# Editing a helical minibinder against an Algoriphagus helix-turn-helix protein

The target is a helix-turn-helix protein from Algoriphagus, or possibly one domain of it. The binding site is a helical stretch near its N-terminus, where a stripe of hydrophobic side chains runs between charged and polar ones.

Target sequence: MNHFILTESKRIEEIQTKLVQIESILLQTKTGLPNLLRTSEIKKILKIKDSTLATLRSNGTLPFVKIAGTIYYREEDIQNLIEKNYSGNDN

The starting design is an 88-residue minibinder that lays two helices along this stripe.

Starting sequence: SEREVEEIIRVIAFQIRQVKALMQIAVDSQAEIAEMDGLSEADERLMAAVLRKLDVLEAQLKQSLKDAKREKRRQERELRRMRRRRNQ

Folding the sequences together gives this model.
Amino acid sequence: MNHFILTESKRIEEIQTKLVQIESILLQTKTGLPNLLRTSEIKKILKIKDSTLATLRSNGTLPFVKIAGTIYYREEDIQNLIEKNYSGNDN
Amino acid sequence: SEREVEEIIRVIAFQIRQVKALMQIAVDSQAEIAEMDGLSEADERLMAAVLRKLDVLEAQLKQSLKDAKREKRRQERELRRMRRRRNQ
């Protein structure tokens, strides 16, 4: 029996488990709160009511992402909405 | 067998590449955290802890790679010795 093969095979498995855990942590951090906003956050930022937000969704003015029945907004799309409606861009 | 040691070497080399890729992701995350106002100290400590763990894993993998290459050379010598005895 080759003890090296058995020992290293076990070590490889243990390290792979640790790498998967670290990857999960990093992906959760990277896809976390800064890039996706919930309805409550958008209302706080823009200080608008639910009915106004629903209108922006329905008329296509504000894109959204639906995941498992929950609506999220990309921070970029909020920034674009603000920029598009900035009066200083009148040209 | 020699084939098994070669497979171990290949897997270790792949894991080293995985560690380096994860290190880059963590470094990039640190840069983003540093640019954002109001980011918590918990996120900074998390990224630092992740990088420390990745450093330890990289060192362990590099040592494992050296050991696997040594074992490969040992098996090659043994096979040559066995072939010479059979041909006598």
């Amino acid at each position: 029996m080759n003890h090296f093969i058995l020992t290293e095979s076990k070590r490889i498995e243990e390290i792979q488990t640790k790498l998967v855990q670290i990857e999960s942590i990093l992906l959760q951090t990277k896809t976390g709160l800064p890039n996706l906003l919930r309805t409550s956050e958008i209302k706080k930022i823009l200080k608008i009511k639910d009915s106004t937000l629903a209108t922006l969704r329905s008329n296509g003015t504000l894109p959204f992402v639906k995941i498992a029945g929950t609506i999220y907004y990309r921070e970029e799309d909020i920034q674009n909405l603000i920029e598009k409606n900035y009066s200083g861009n009148d040209n | 067998s020699e084939r098994e040691v070669e497979e171990i070497i290949r897997v270790i080399a792949f894991q080293i590449r995985q560690v380096k890729a994860l290190m880059q992701i963590a470094v990039d995350s640190q840069a983003e955290i540093a640019e954002m106002d109001g980011l918590s100290e918990a996120d900074e400590r998390l990224m630092a802890a992740v990088l420390r763990k990745l450093d330890v894993l990289e060192a362990q993998l590099k040592q494992s790679l050296k050991d696997a290459k040594r074992e490969k050379r040992r098996q090659e010598r043994e096979l040559r010795r066995m072939r010479r005895r059979r041909n006598q």

Each step edits the running best, initially the starting design. All structures and effects on binding are computed, and none has been tested experimentally.

## Step 1. Leu61→Val

Binder Leu61, in helix 2, rests against target Ile15. The valine variant's predicted affinity is about the same as that of the running best, and the edit is not kept. Val61 still reaches Ile15, and binder Leu57 now joins it, which may compensate for the shorter side chain.

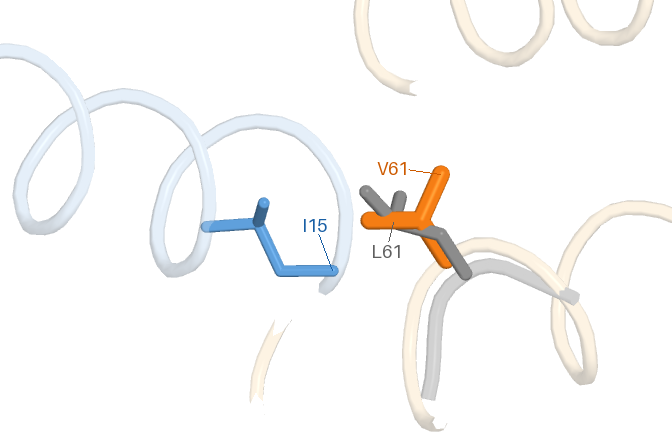
Leu61→Val beside target Ile15, with the old side chain in gray, the new one in orange and the target in blue. The close-ups each come from a single predicted structure, whose polar contacts are dashed; the text follows the consensus of the predictions, so the two can differ.

## Step 2. Met36→Phe and Leu61→Tyr

Met36, in the binder's loop, has no stable target partner, while Leu61 touches target Ile15. With both edits, we see much looser predicted binding. The variant has no reliable placement on the target. Tyrosine may be too bulky beside Ile15, although the loop edit could also contribute.

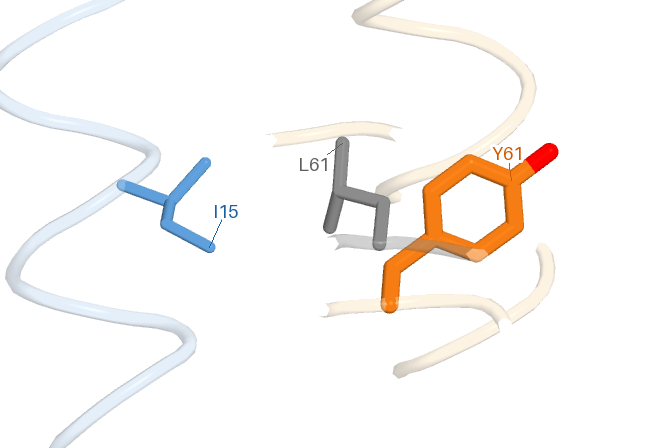
Leu61→Tyr beside target Ile15.

## Step 3. Gln15→Trp

Binder Gln15, in helix 1, hydrogen-bonds to the target's Ile12 backbone and Gln16, and lies against its Ile15 and Leu19. Relative to the running best, tryptophan greatly weakens the modeled association. No well-defined complex emerges. The large ring probably cannot fit this space or reproduce the amide's hydrogen bonds.

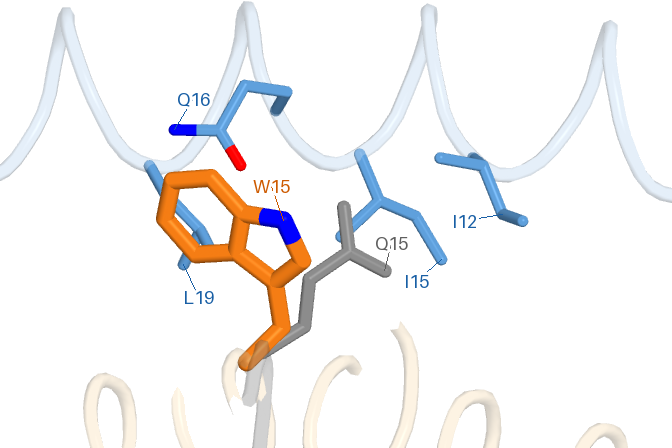
Gln15→Trp among target Ile12, Ile15, Gln16 and Leu19.

## Step 4. Ala68→Gly

Binder Ala68, in helix 2, sits against target Phe4. The binder bearing glycine is predicted to engage the target about as tightly as the running best, which stays in place. Gly68 only grazes Phe4, but binder Val5 now meets that ring, perhaps offsetting the lost methyl group.

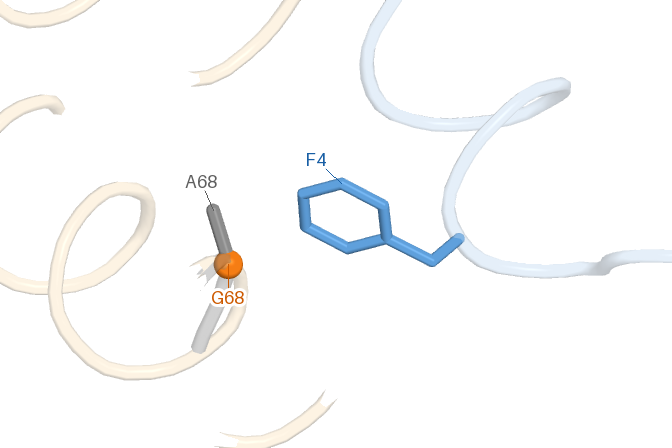
Ala68→Gly beside target Phe4.

## Step 5. Val50→Pro

Binder Val50, in helix 2, contacts target Leu26. Proline here is a large loss for predicted binding. The model cannot place the variant with confidence. Proline lacks the backbone hydrogen that helical hydrogen bonding requires, so it probably distorts helix 2.

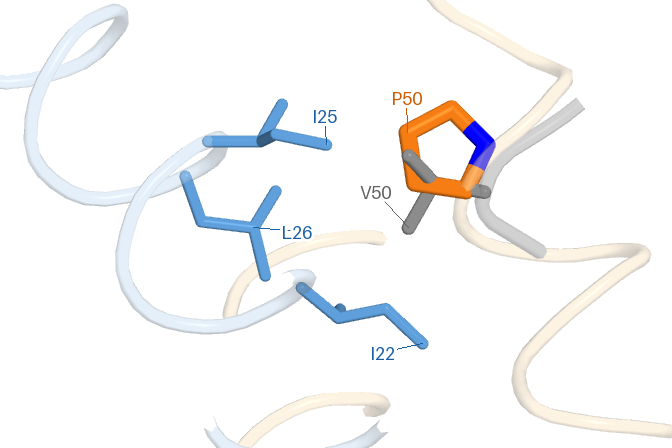
Val50→Pro near target Ile22, Ile25 and Leu26.

## Step 6. Leu54→Tyr and Leu57→Ile

In binder helix 2, Leu54 touches target Ile22 and Leu57 lies along target Lys18. For this variant, the computed strength of binding shrinks sharply. Its position on the target is uncertain. Tyrosine may crowd Ile22, and β-branched isoleucine may fit less well than leucine, but the two effects cannot be separated.

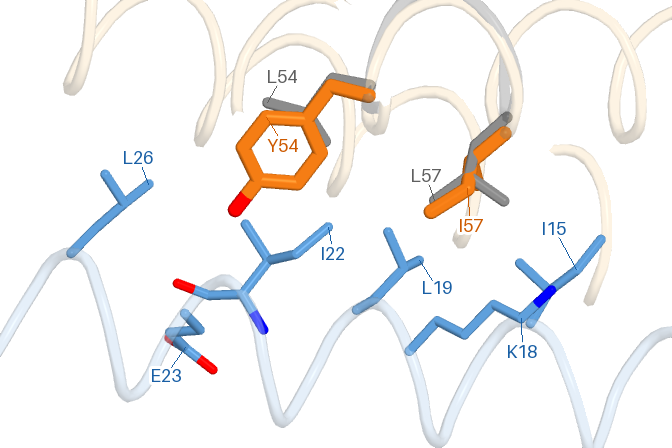
Leu54→Tyr and Leu57→Ile near target Ile15, Lys18, Leu19 and Ile22.

## Step 7. Leu54→Ala and Asp67→Gly

Binder Leu54 meets target Ile22, while Asp67, farther along helix 2, only brushes target Phe4. The variant's predicted affinity is lower than that of the running best. Ala54 scarcely reaches Ile22, although binder Leu22 gains that contact, and Gly67 stays marginal. Lost hydrophobic packing is a plausible cause, and glycine may also loosen the helix.

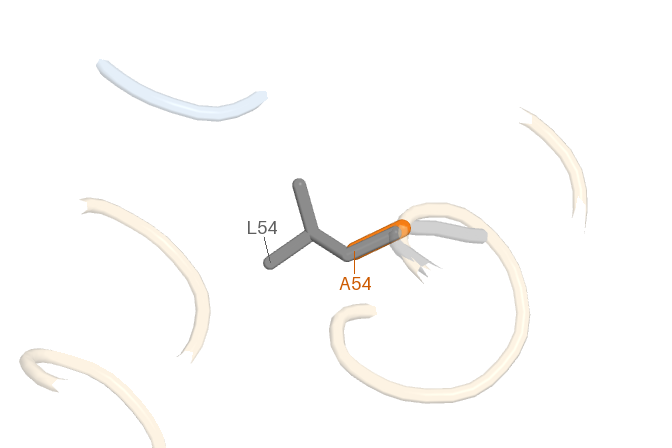
Leu54→Ala, with no target residue near enough to be drawn.

## Step 8. Val5→Asn and Leu61→Phe

Val5, early in binder helix 1, makes only glancing contact with target Ile5, while Leu61 rests on target Ile15. Introducing both edits gives much looser modeled binding. No dependable bound arrangement results. Together with step 2, this suggests that position 61 has little room for a ring, though neither step isolates that change.

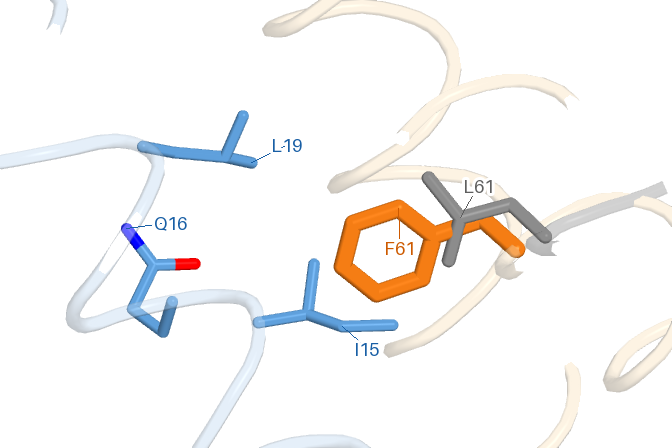
Leu61→Phe near target Ile15, Gln16 and Leu19.

## Step 9. Leu54→Ala and Arg74→Glu

Binder Leu54 contacts target Ile22, and Arg74, late in helix 2, hardly reaches target Asn2. Relative to the running best, the pair weakens the predicted association. The new contacts cannot be assigned reliably. Leu54→Ala is shared with step 7, which points to a need for leucine's bulk, although the charge reversal may matter too.

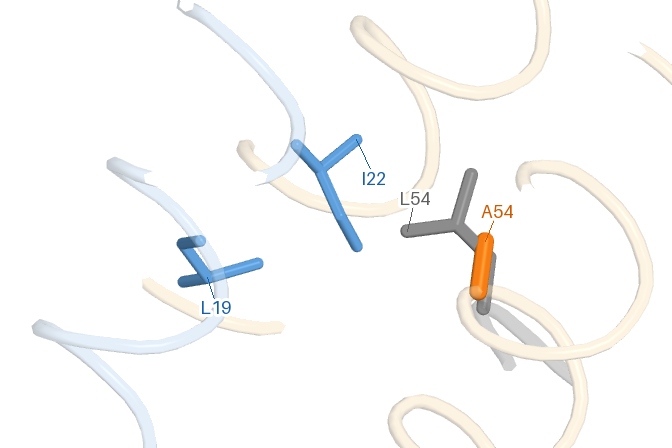
Leu54→Ala near target Leu19 and Ile22.

## Step 10. Val11→Ile and Leu57→Asn

Binder Val11, in helix 1, touches target Ile12, and Leu57 lies against target Lys18. The binder bearing both edits is expected to engage the target far less tightly than the running best. Its placement is unresolved. Asparagine probably covers lysine's hydrocarbon stem poorly and favors helices less than leucine, while the added bulk at position 11 could also interfere.

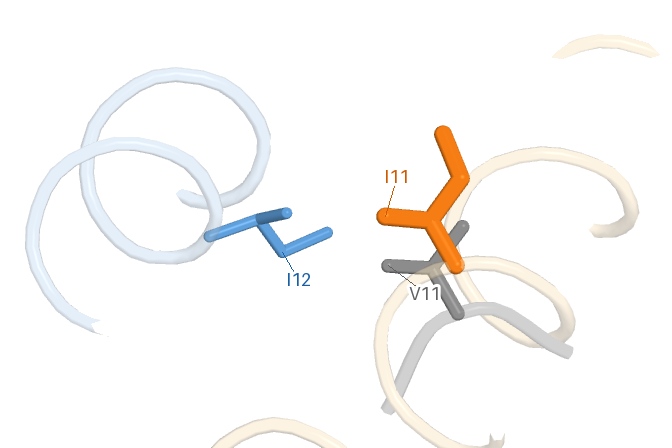
Val11→Ile beside target Ile12.

## Step 11. Ile25→Arg and Lys53→Gln

Binder Ile25, in helix 1, contacts target Leu26, and Lys53, in helix 2, contacts target Ile22. The pair is a gain for predicted binding and becomes the running best. Arg25 forms a salt bridge with target Glu23, while Gln53 stays against Ile22. The charge pairing may explain the gain, but removing a positive charge near target Lys18 could also help, so neither edit takes sole credit.

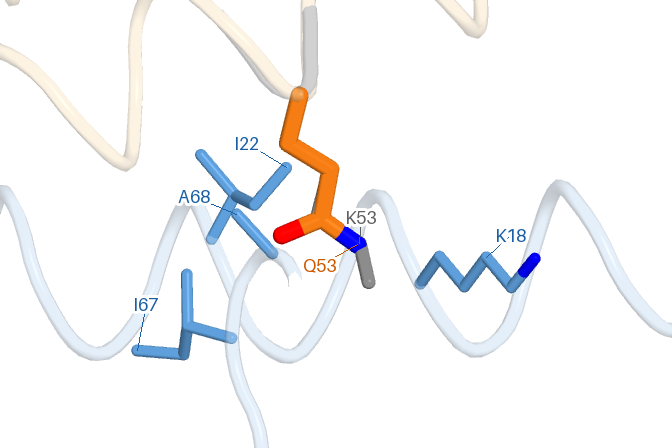
Lys53→Gln near target Lys18, Ile22, Ile67 and Ala68.

## Step 12. Asp28→Asn

Binder Asp28, in helix 1, has no lasting contact with the target. For the asparagine variant, the computed strength of binding is essentially unchanged, and the edit is not carried forward. Asn28 also lacks a partner, so this charge probably matters little to the interface.

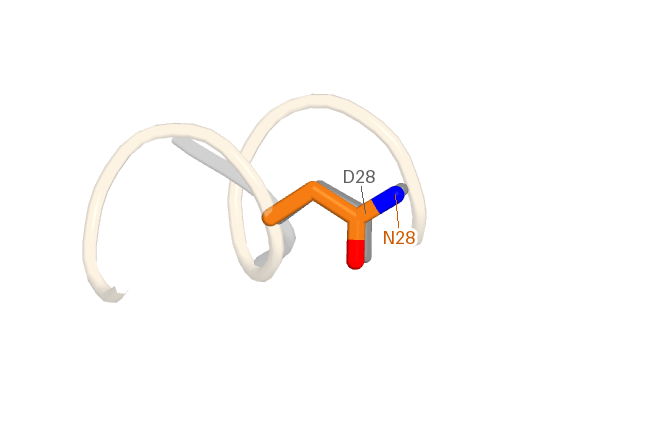
Asp28→Asn, with no target residue close enough to show.

## Step 13. Glu32→Ala and Ser64→Thr

Glu32, in binder helix 1, has no consistent target contact, whereas Ser64, in helix 2, hydrogen-bonds to target Arg11. The variant's modeled affinity is lower than that of the running best. Ala32 skims target Thr31, and Thr64 leans on target Glu8 without the hydrogen bond. Binder Ile8 and Ala26 also lose contact with target Glu8 and Leu26, respectively. These losses may add up, and either edit could be responsible.

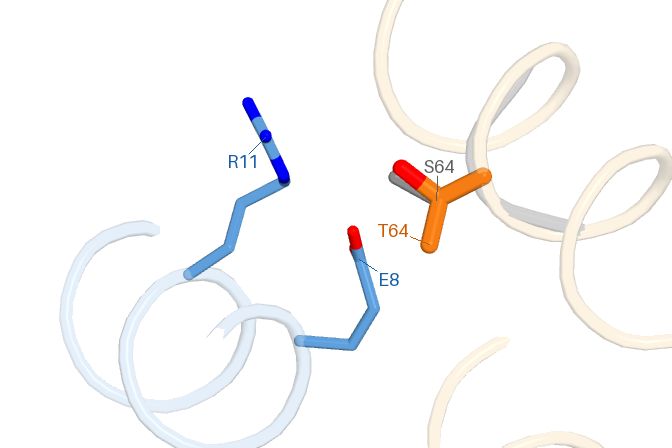
Ser64→Thr beside target Glu8 and Arg11.

## Step 14. Leu22→Ala and Ser64→Asn

Binder Leu22, in helix 1, nestles among target Leu19, Glu23 and Leu26, while Ser64 hydrogen-bonds to target Arg11. With these edits, we see far looser predicted binding. The binder sits differently, with Ala22 only just reaching Leu19 and Asn64 against target Phe4. Removing a central hydrophobic side chain likely undermines the earlier arrangement, though asparagine may contribute.

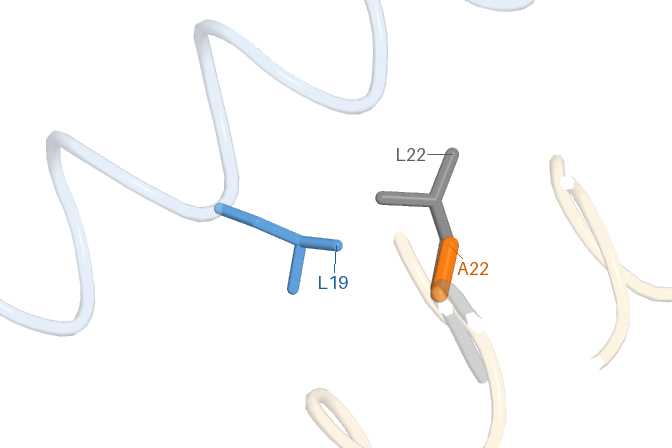
Leu22→Ala beside target Leu19.

## Step 15. Gln18→Leu and Ala49→Phe

Binder Gln18, in helix 1, lies against target Leu19, and Ala49, in helix 2, lightly brushes target Ile67, Ala68 and Tyr72. Relative to the running best, the pair greatly weakens the computed association. No trustworthy placement is found. Phenylalanine may not fit where alanine does, or the partly exposed position 18 may prefer a polar residue; the contacts do not settle this.

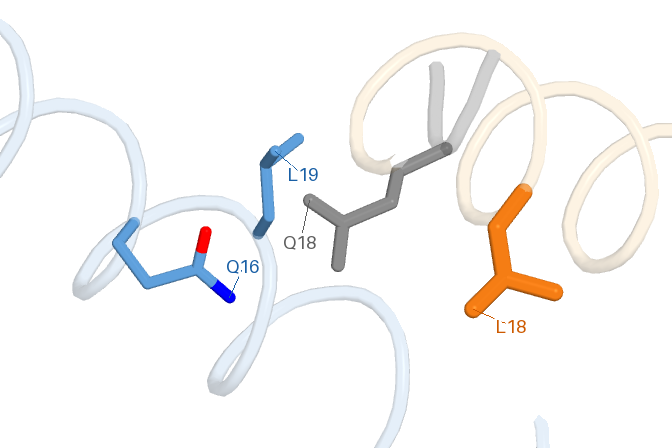
Gln18→Leu near target Gln16 and Leu19.

## Step 16. Ala26→Ile

Binder Ala26, in helix 1, touches target Leu26. The binder bearing isoleucine is predicted to engage the target more tightly than the running best, and replaces it. Ile26 meets target Leu19 as helix 1 shifts toward the target's N-terminus. Binder Ile8, Val11 and Ile12 now reach target Asn2, Ile5 and Phe4, respectively, while Ile8 leaves target Glu8 and Ile12. The larger hydrophobic side chain probably favors this new alignment, so the benefit may be spread along the helix.

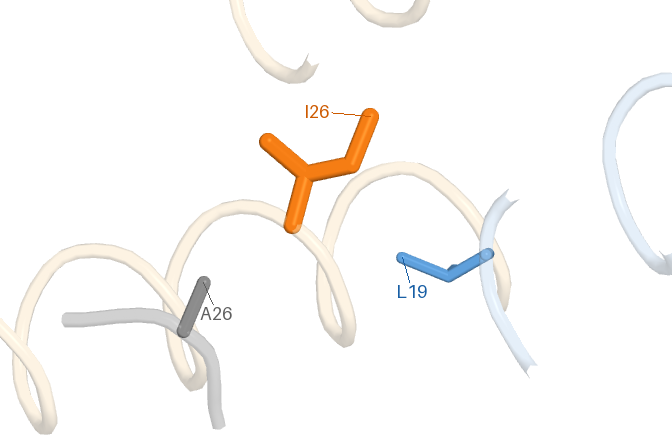
Ala26→Ile beside target Leu19.

## Step 17. Gln60→Glu and Ser64→Leu

In binder helix 2, Gln60 grazes target Ile15, and Ser64 now hydrogen-bonds to target Glu8. The pair is roughly neutral for predicted binding and is not kept. Glu60 remains peripheral, while Leu64 contacts target Glu8, Arg11, Ile12 and Ile15. The added packing may be offset by the lost hydrogen bond and by binder Asp67 approaching the similarly charged Glu8.

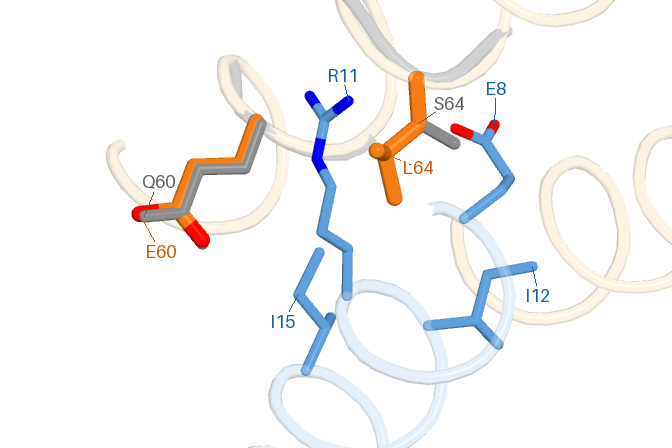
Gln60→Glu and Ser64→Leu near target Glu8, Arg11, Ile12 and Ile15.

## The overall best design

The best design comes from step 16 and carries Ile25→Arg, Ala26→Ile and Lys53→Gln. Its predicted binding is far better than that of the starting design, and its interface is modeled with confidence.

Final sequence: SEREVEEIIRVIAFQIRQVKALMQRIVDSQAEIAEMDGLSEADERLMAAVLRQLDVLEAQLKQSLKDAKREKRRQERELRRMRRRRNQ

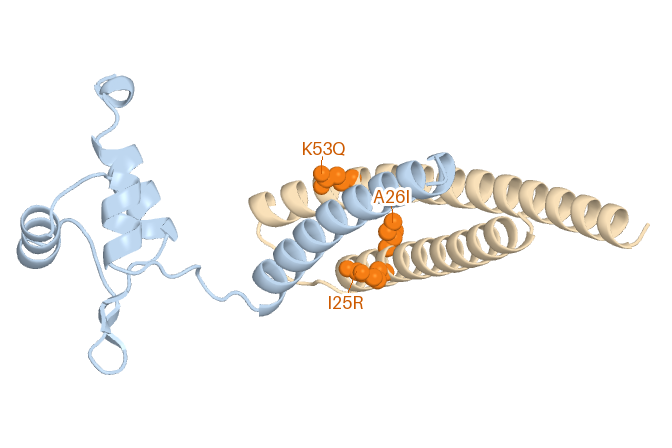
The whole final complex, with the target in pale blue, the binder in pale orange and the side chains that differ from the start as orange spheres.

## What this target wants from a binder

The predictions favor mostly aliphatic side chains along the target's hydrophobic stripe. On binder helix 1, Ile8, Val11 and Ile12 gather around target Ile5, Val19 covers target Ile12, and Ile26 covers target Leu19. On helix 2, Leu54 meets target Ile22, Leu57 and Leu61 meet target Ile15, and Ala68 faces target Phe4. Near the loop, binder Ile33, Met36 and Met47 enclose target Leu26.

Polar residues are favored where they have partners: binder Gln15 with the backbone of target Ile5, Arg25 with target Glu23, and Asp67 with target Arg11. Binder position 64 accepts a hydrogen-bonding serine or, at least alongside Glu60, a packing leucine.

The predictions argue against tryptophan at binder position 15 and proline at 50. Less certainly, because the edits come in pairs, they disfavor aromatic rings at 49, 54 and 61, alanine at 22 and 54, and asparagine at 57. All these cautions come from designs that precede the shift of helix 1.